Scientist: The target is the FAD assembly factor SdhE from Pseudofulvimonas gallinarii, and the binder is an antibody Fv.
Target: MSADIGRLRWRCRRGMKELDALFNARLDALIAQGDADGLARFQRLLECEDDQLWRWCLGHQHPGDADLAAEIDALRAIHPD
Starting binder, VH then VL: VH: EVQLVESGGGLVQPGKSLKLSCEASGFTFNNYMMHWVRQAPGRGLESVAYISHDSEHIKYADAVKGRFTVSRDNAKNLLFLQMNILKSEDTAMYYCARGLLYFKYWGQGTMVTVSS VL: DIQMTQSPSSLPASLGDRVTINCQASQDIGKWLNWYQQKPGKAPKLLIYYTNRLADGVPSRFSGSGSGRDSSFTISSLESEDIGSYYCQQSNIYLLTFGPGTKLEIK

Predicted complex (target, then binder):
Amino acid sequence: MSADIGRLRWRCRRGMKELDALFNARLDALIAQGDADGLARFQRLLECEDDQLWRWCLGHQHPGDADLAAEIDALRAIHPD
Amino acid sequence: EVQLVESGGGLVQPGKSLKLSCEASGFTFNNYMMHWVRQAPGRGLESVAYISHDSEHIKYADAVKGRFTVSRDNAKNLLFLQMNILKSEDTAMYYCARGLLYFKYWGQGTMVTVSS
Amino acid sequence: DIQMTQSPSSLPASLGDRVTINCQASQDIGKWLNWYQQKPGKAPKLLIYYTNRLADGVPSRFSGSGSGRDSSFTISSLESEDIGSYYCQQSNIYLLTFGPGTKLEIK
């Protein structure tokens, strides 16, 4: 779990700075909740291409996979900073 | 504290150009998507353009497409709106805003009046 | 772009009233809907995001509900400081778009 968390944290840093902040905030929340299923879904999300993640976050495309759609919704709903 | 300050508004004749600036402070400007939103006198809010932190994602409202150009200088913490071929319909208060899916931080606006 | 409408466009109300403003989208936006308050001469202020979540410092008399194409905003008991214009904004699909606004007035 902790080795996986370090790898996930590294993968949150993709150069899409608007989204990187959301990825890190989401990871923090999943760790605090102890949500192992959420962490697995989050890992799958981080494996997607940057252009795809952008299109999903801006709403120009919708994930076909229900788990990825749920994670994108969670990112988009993060509390105003 | 987060601050956004617009400048560059004024009275201009139709067909002329004007360039607006928004100076950002109190946050790491190059981490955030920025927006221009306008409001004609006595009217509602209208999105004009957005620009991602690296300028790779940009879109314009149909009413301004081809006439307005949004840009940013991340080293100087400045957001710009170049407005060409101005029309009376462009008369509005122009706000800059920071946000991705909701706009928590706004400037106080700069007024642009396009009149003969 | 997603077109947004609001009803009513003008809403006279008395102090203490329960006030409801409706917002409609031209297509399904899920719960991706925000509400802003604007006082004359001021920039808009975010009140509610994601349909029903209050922004920091926003009084609990404000609430939101809805999903799909229809959303609503409610003030449970109108106070004099609530006078101003209210705008919905869809946040489902960029470019984000606003409703035309509702002007809330004391009658």
Residues are numbered straight along each chain. Structures and binding effects alike are computed, read from modelled complexes and how their interfaces score; nothing is measured. The first candidate makes two replacements in the starting template: VH S52D in CDR-H2, where S52 packs against target W54, and VL Y49L in the framework, where Y49 packs against target H79 and P80. What is the expected effect on binding?

Colleague: Expected to diminish it, by a large margin, so the template stays. The model finds no reliable placement for either new residue, so there are no new contacts to read. One possible reason is that leucine lacks tyrosine's aromatic ring beside H79 and P80, but the pair can't be separated.

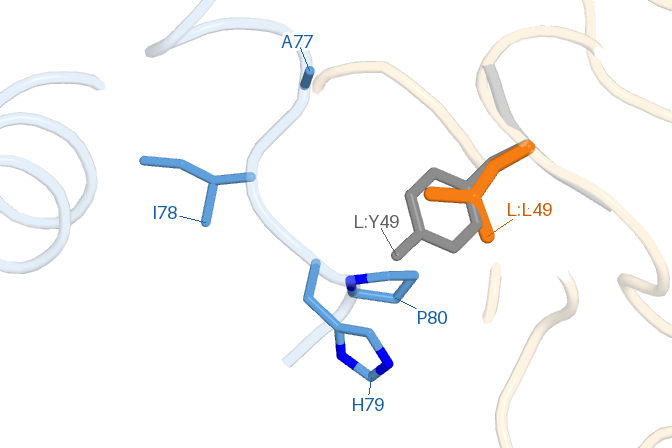
VL Y49L laid onto the earlier design's pose, with the old side chain gray, the new one orange and target residues A77, I78, H79 and P80 blue. Here and below, any dashes link polar atoms that lie close in one sampled model; the text counts only contacts that most of the models share.

Scientist: Next, VH S52Y with VH Y102N. S52 still packs on target W54. Y102, in CDR-H3, hydrogen-bonds through its side chain to the backbone of target I78 and packs on P80. If this candidate were built, would it beat the template?

Colleague: Probably not; it is predicted to fall far short, and the template is kept. Y52 both packs on and hydrogen-bonds to W54, while N102 swaps its old contacts for a hydrogen bond to H79. Nearby, VH H53 loses its hydrogen bonds to E18. The larger Y52 may disturb that neighbour, though N102 could equally be to blame.

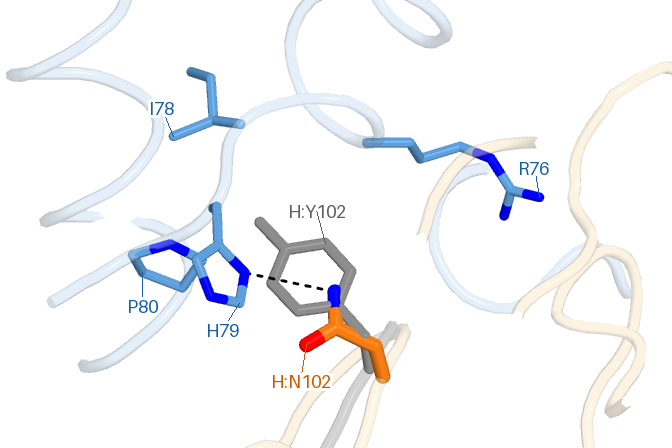
VH Y102N beside target residues R76, I78, H79 and P80.

Scientist: Now a single replacement in CDR-H3, VH L101F. L101 packs on target R76. Increased, decreased or unchanged?

Colleague: Increased, by prediction, and plainly so; this candidate becomes the template. F101 still packs on R76 and now also reaches L22 and C57. The likely reason is size: the larger aromatic side chain covers more nonpolar surface. That seems to outweigh the loss of a side-chain hydrogen bond from VL N92 to R76.

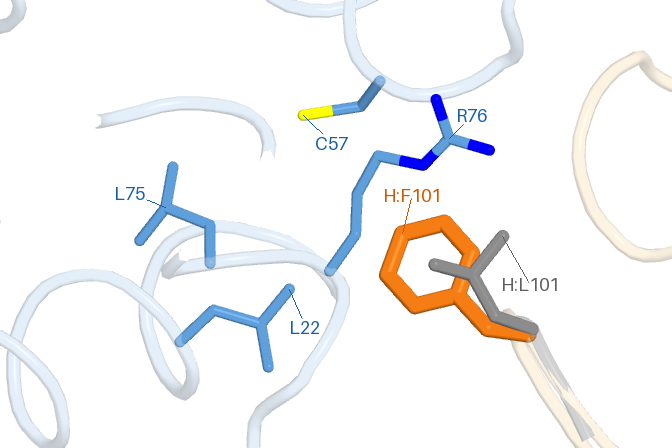
VH L101F beside target residues L22, C57, L75 and R76.

Scientist: On the light chain, VL W32F in CDR-L1. W32 packs on target D73, R76 and A77. How does this alter the interaction?

Colleague: It is predicted to leave it about unaltered, so the template stands. F32 keeps D73 and R76 but gives up A77, and VL N92 regains its hydrogen bond to R76. The smaller ring probably still suffices here, with the small loss and small gain roughly cancelling.

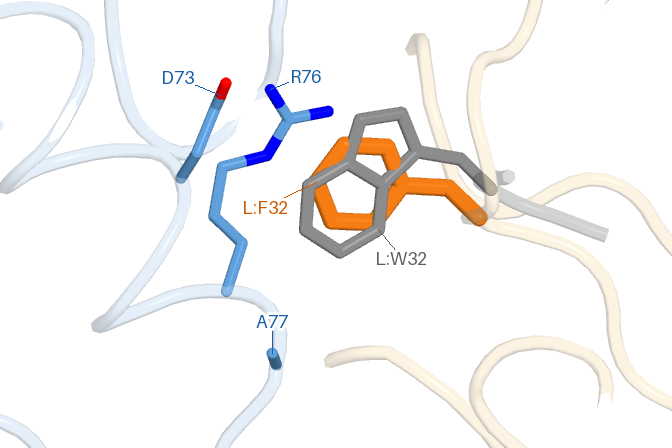
VL W32F beside target residues D73, R76 and A77.

Scientist: Then VH Y102F with VL Y94G. Y102 hydrogen-bonds to the backbone of target I78 and packs on P80. Y94, in CDR-L3, packs on L58 and H60, and its own backbone hydrogen-bonds to both. Would binding suffer?

Colleague: Yes, it is predicted to suffer badly, and the template is unchanged. F102 now packs on H79 instead, without the hydroxyl that could hydrogen-bond. G94 keeps only the backbone bond to L58. Glycine has no side chain to pack with, which probably hurts, but the share owed to each replacement is unknown.

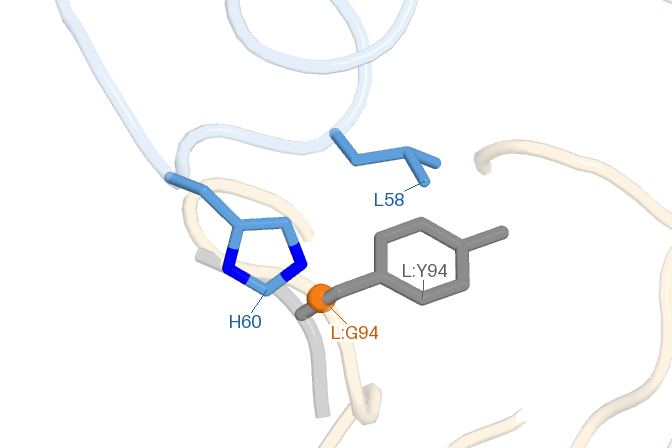
VL Y94G beside target residues L58 and H60.

Scientist: Three together: VH N30D in CDR-H1, where N30 only grazes target K17; VH F101M, where F101 packs on L22, C57 and R76; and VL I93L in CDR-L3, where I93 packs on G59. What effect is expected?

Colleague: Expected to diminish binding, so the template holds. D30 does form a salt bridge with K17, and L93 adds contact with H60. M101, however, keeps only R76. Losing the aromatic packing on L22 and C57 may cost more than the new charge pair returns, though the three weren't tried apart.

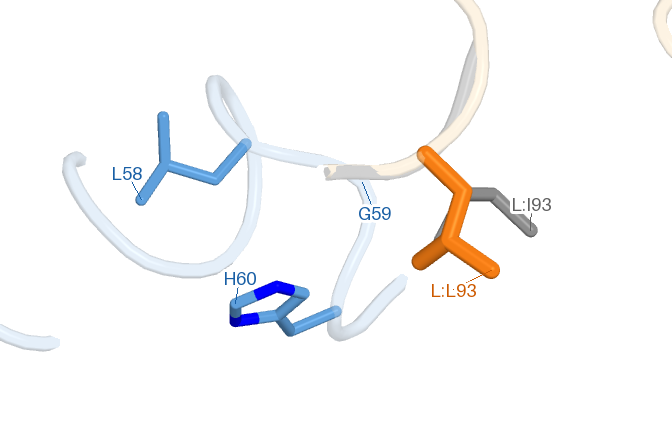
VL I93L beside target residues L58, G59 and H60.

Scientist: Another three, all in VH: Y50F and H57N in CDR-H2, and L100A in CDR-H3. Y50 lightly touches target L58 and H60, H57 packs on W54, and L100 packs on E18. Would this candidate beat the template?

Colleague: Probably not; it is predicted to land far below, and the template remains. F50 and N57 both pack on L58, so W54 loses H57. A100 hardly meets E18, and VH H53 loses its hydrogen bonds to E18. Alanine is probably too small to fill leucine's place, but the blame can't be assigned from this trio alone.

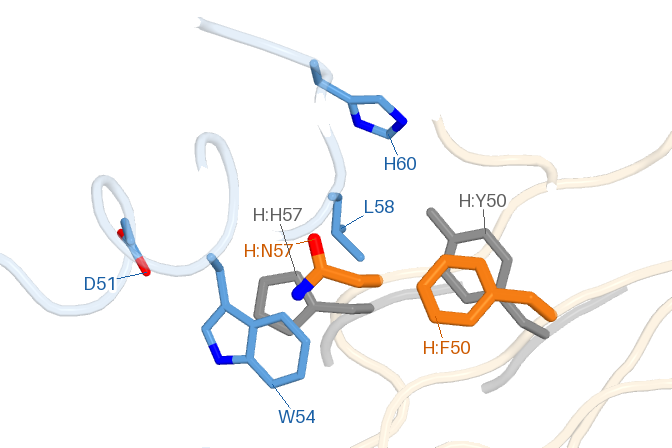
VH H57N and VH Y50F beside target residues D51, W54, L58 and H60.

Scientist: Position 100 again, with VH L100I, and VL W32F alongside it. L100 packs on target E18; W32 packs on D73, R76 and A77. How would you classify the effect?

Colleague: Increased, by prediction, and this candidate is the new template. I100 packs on E18, L22 and W54, while F32 keeps D73 and R76. VH N31 also gains a hydrogen bond to K17, and VH K104 and VL L46 now pack on P80. Since W32F alone came out about even, the gain probably rests mostly on I100 and its wider nonpolar contact, though L100I wasn't tried alone.

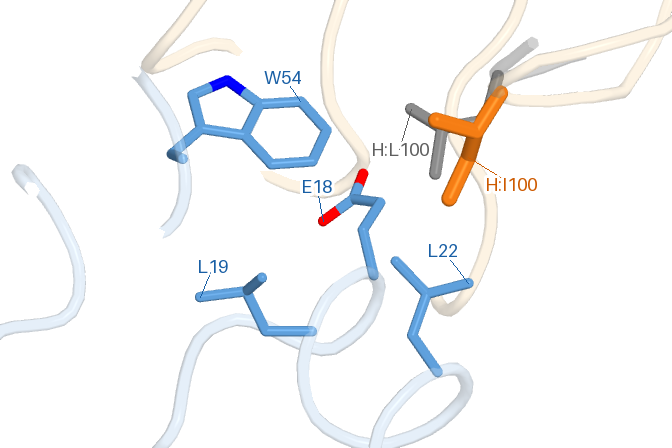
VH L100I beside target residues E18, L19, L22 and W54.

Scientist: In CDR-L3, VL S91Q with VL Y94N. S91 hydrogen-bonds to target R76 through its backbone. Y94 packs on L58, with backbone hydrogen bonds to L58 and H60. What happens to the interaction?

Colleague: It is predicted to be greatly diminished, and the template stays. Q91 keeps the old bond and adds one from its side chain to R76's backbone. N94, though, merely brushes L58 and H60, and the backbone bonds there are gone. A small polar side chain is a poor stand-in for tyrosine against L58, which probably matters more than Q91's extra bond.

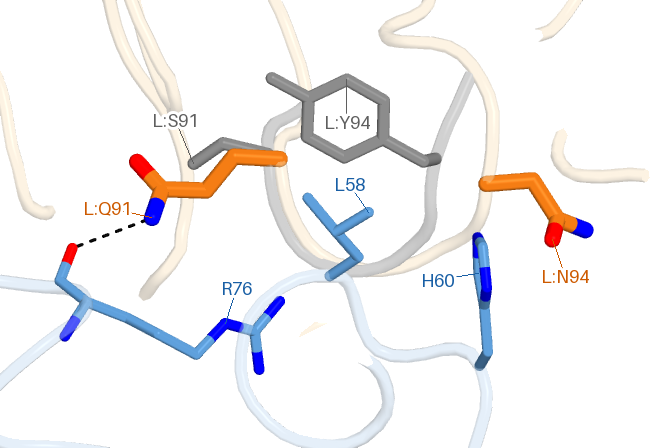
VL Y94N and VL S91Q beside target residues L58, H60 and R76.

Scientist: VH Y102Q with VL I93E. Y102 hydrogen-bonds to I78's backbone and packs on P80; I93 makes only slight contact with target L58, G59, H60 and R76. Would binding suffer?

Colleague: No, it is predicted to hold about steady, which isn't enough to replace the template. Q102 still packs on P80 but drops the bond to I78, and E93 packs on G59. Two other hydrogen bonds go as well, from VH Y105 to D81 and from VL S91 to R76. The contacts don't explain why those losses cost so little.

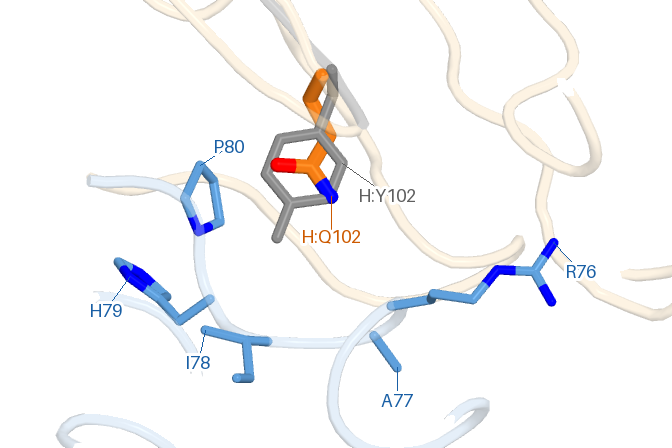
VH Y102Q beside target residues R76, A77, I78, H79 and P80.

Scientist: VH F101P, VL F32T and VL Y49L. F101 packs on target L22, C57 and R76, F32 on D73 and R76, and Y49 on H79 and P80. What is the expected effect?

Colleague: Expected to diminish binding severely; the template is untouched. None of the three new residues gets a trustworthy placement, so there are no contacts to compare. Three aromatic side chains are removed at once, a likely reason, but not one that singles out any position.

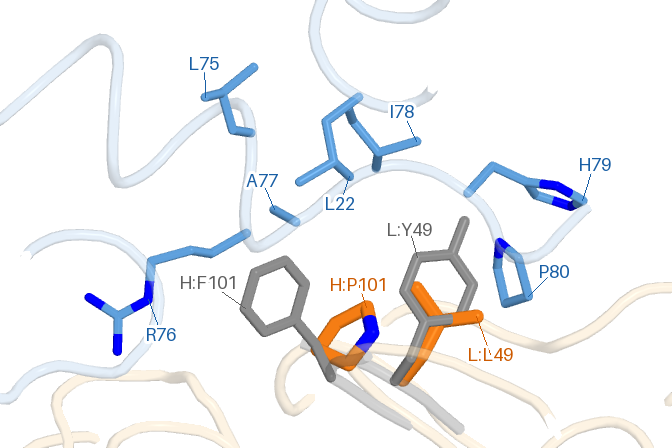
VH F101P and VL Y49L laid onto the earlier design's pose, beside target residues L22, L75, R76, A77, I78, H79 and P80.

Scientist: Three in VH: S52N, Y102R and Y105W. S52 now only skims target E18. Y102 hydrogen-bonds to I78's backbone and packs on P80, and Y105, also in CDR-H3, hydrogen-bonds to D81's backbone. Would this candidate beat the template?

Colleague: Most likely, yes; it is predicted to be better, and it takes over as the template. N52 packs on E18. R102 keeps P80 and I78 and adds a hydrogen bond to R76's backbone, while W105 keeps its bond to D81. Arginine's long, polar side chain probably helps it reach both backbone sites, but the three replacements share the credit.

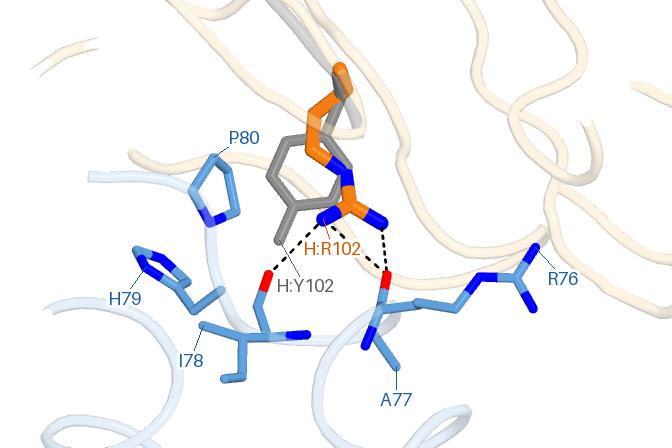
VH Y102R beside target residues R76, A77, I78, H79 and P80.

Scientist: VH F101Q with VL S91W. F101 packs on target L22, C57 and R76; S91 just touches R76. Increased, decreased or unchanged?

Colleague: Decreased, by a wide margin in the predictions, so the template stays. Neither new residue is placed with any certainty. Polar glutamine is a doubtful match for L22, and tryptophan is far bulkier than serine; either could be responsible.

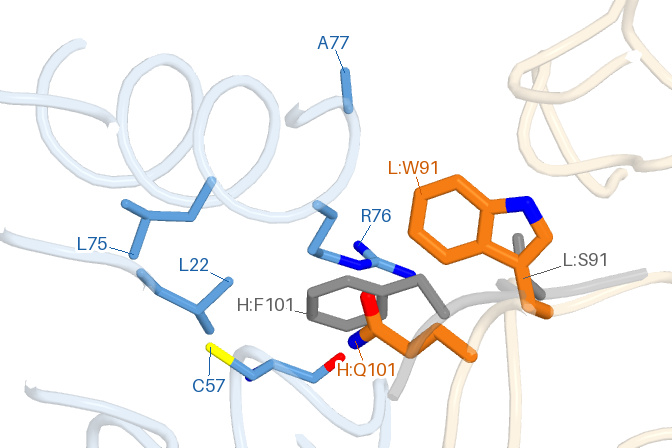
VH F101Q and VL S91W laid onto the earlier design's pose, beside target residues L22, C57, L75, R76 and A77.

Scientist: VH F101I with VL I93T. F101 has the same three contacts, and I93 still only grazes L58, G59, H60 and R76. How does the interaction change?

Colleague: It is predicted to be much weaker, and the template is kept. I101 packs on R76 alone, while T93 touches what I93 did. Hydrogen bonds from VH M33 to E18 and from VL N92 to R76 also disappear. Isoleucine is nonpolar but smaller than phenylalanine, so lost reach is the likelier cause.

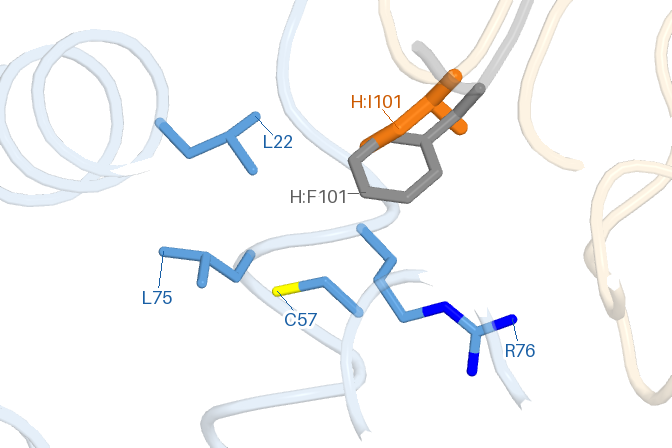
VH F101I beside target residues L22, C57, L75 and R76.

Scientist: VH Y50F by itself. Y50 makes slight contact with target L58. Would binding suffer?

Colleague: No, the prediction is about even, so the template doesn't change. F50 touches L58 just as lightly, though VH I100 no longer packs on W54. Y50's hydroxyl makes no contact with the target in the template, so losing it probably costs little.

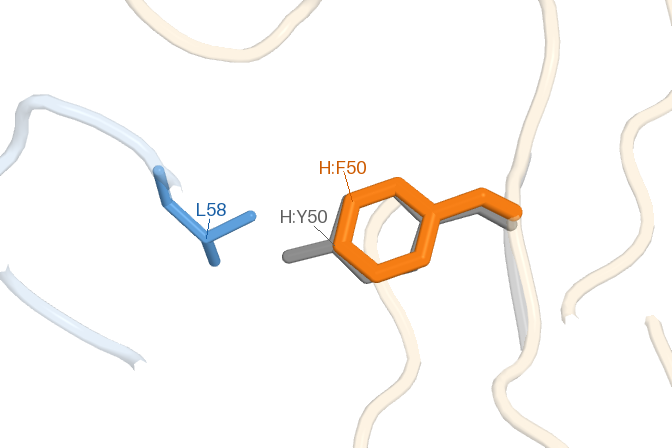
VH Y50F beside target residue L58.

Scientist: VH N52S with VH F101L. N52 packs on target E18, and F101 on L22, C57 and R76. What effect is expected?

Colleague: Expected to diminish binding, and the template remains. S52 barely meets E18, and L101 holds only R76. R102 gains packing on H79, but VL L46 loses P80. Both replacements give a smaller side chain and less contact, a likely reason, with the shares unresolved.

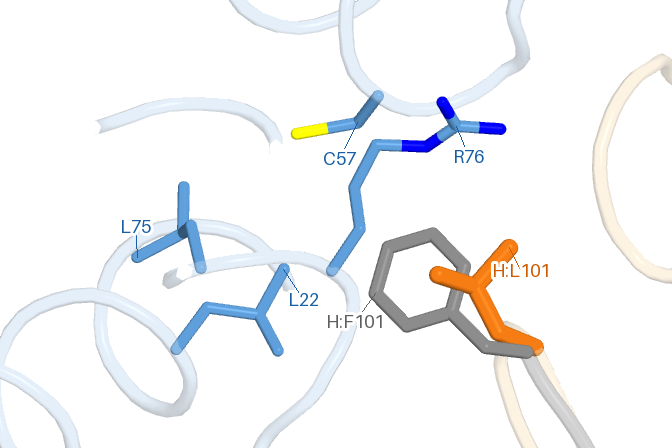
VH F101L beside target residues L22, C57, L75 and R76.

Scientist: VH Y32N, R98D and F101V. Y32, in CDR-H1, brushes target E18 and D81. R98, in CDR-H3, forms a salt bridge with D81 and hydrogen-bonds to its backbone. F101 packs on L22, C57 and R76. Would this candidate beat the template?

Colleague: Probably not; it is predicted to fall far short, and the template stands. No new residue has a dependable position. R98D puts a negative charge where a positive one paired with D81, so repulsion is a plausible reason, but the other two changes may contribute.

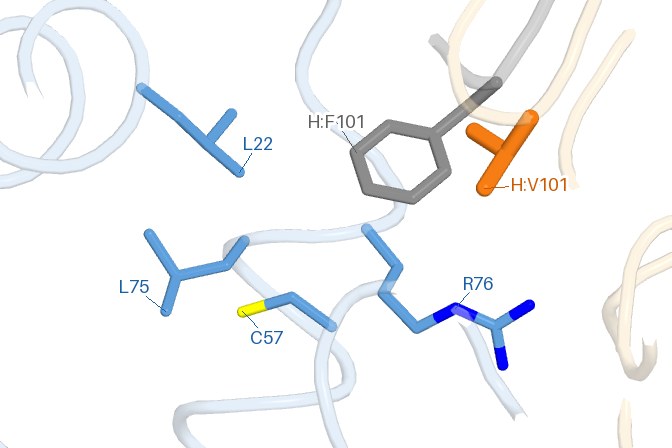
VH F101V beside target residues L22, C57, L75 and R76.

Scientist: Which candidate is the overall best, and how does it compare with the start?

Colleague: The standing template, predicted to be far better than the start. It carries VH S52N, L100I, L101F, Y102R and Y105W, plus VL W32F.
Final binder, VH then VL: VH: EVQLVESGGGLVQPGKSLKLSCEASGFTFNNYMMHWVRQAPGRGLESVAYINHDSEHIKYADAVKGRFTVSRDNAKNLLFLQMNILKSEDTAMYYCARGIFRFKWWGQGTMVTVSS VL: DIQMTQSPSSLPASLGDRVTINCQASQDIGKFLNWYQQKPGKAPKLLIYYTNRLADGVPSRFSGSGSGRDSSFTISSLESEDIGSYYCQQSNIYLLTFGPGTKLEIK

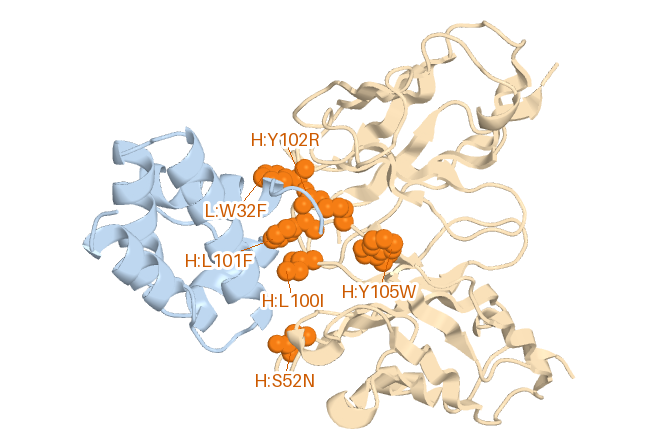
The whole final complex, with the target pale blue, the binder pale orange and the side chains that differ from the start as orange spheres.

Scientist: What does this target want from a binder?

Colleague: Above all, the predictions favor phenylalanine at VH 101, against L22, C57 and R76. It gained on its own over leucine, and every candidate that replaced it, with L, M, I, V, P or Q, came out worse, though always alongside other changes. Next to it, VH 100 favors a branched nonpolar side chain such as isoleucine, packing on E18, L22 and W54; alanine looks too small.

At the target's tail, keep VH R98 to pair with D81, and avoid an acid there. VH 102 suits arginine, though its benefit was never isolated, and glutamine seems tolerated. On the light chain, keep tyrosine at 94 for L58 and H60, and at 49 for H79 and P80; their replacements appeared only in candidates that fell far behind. An aromatic at VL 32 is favored, and phenylalanine serves about as well as tryptophan.

VH 52 seems to suit asparagine beside E18, with less certainty. VH 50 accepts tyrosine or phenylalanine. In short, the predictions favor broad nonpolar and aromatic packing at the centre and a positive charge facing D81, and they warn against shrinking the central side chains.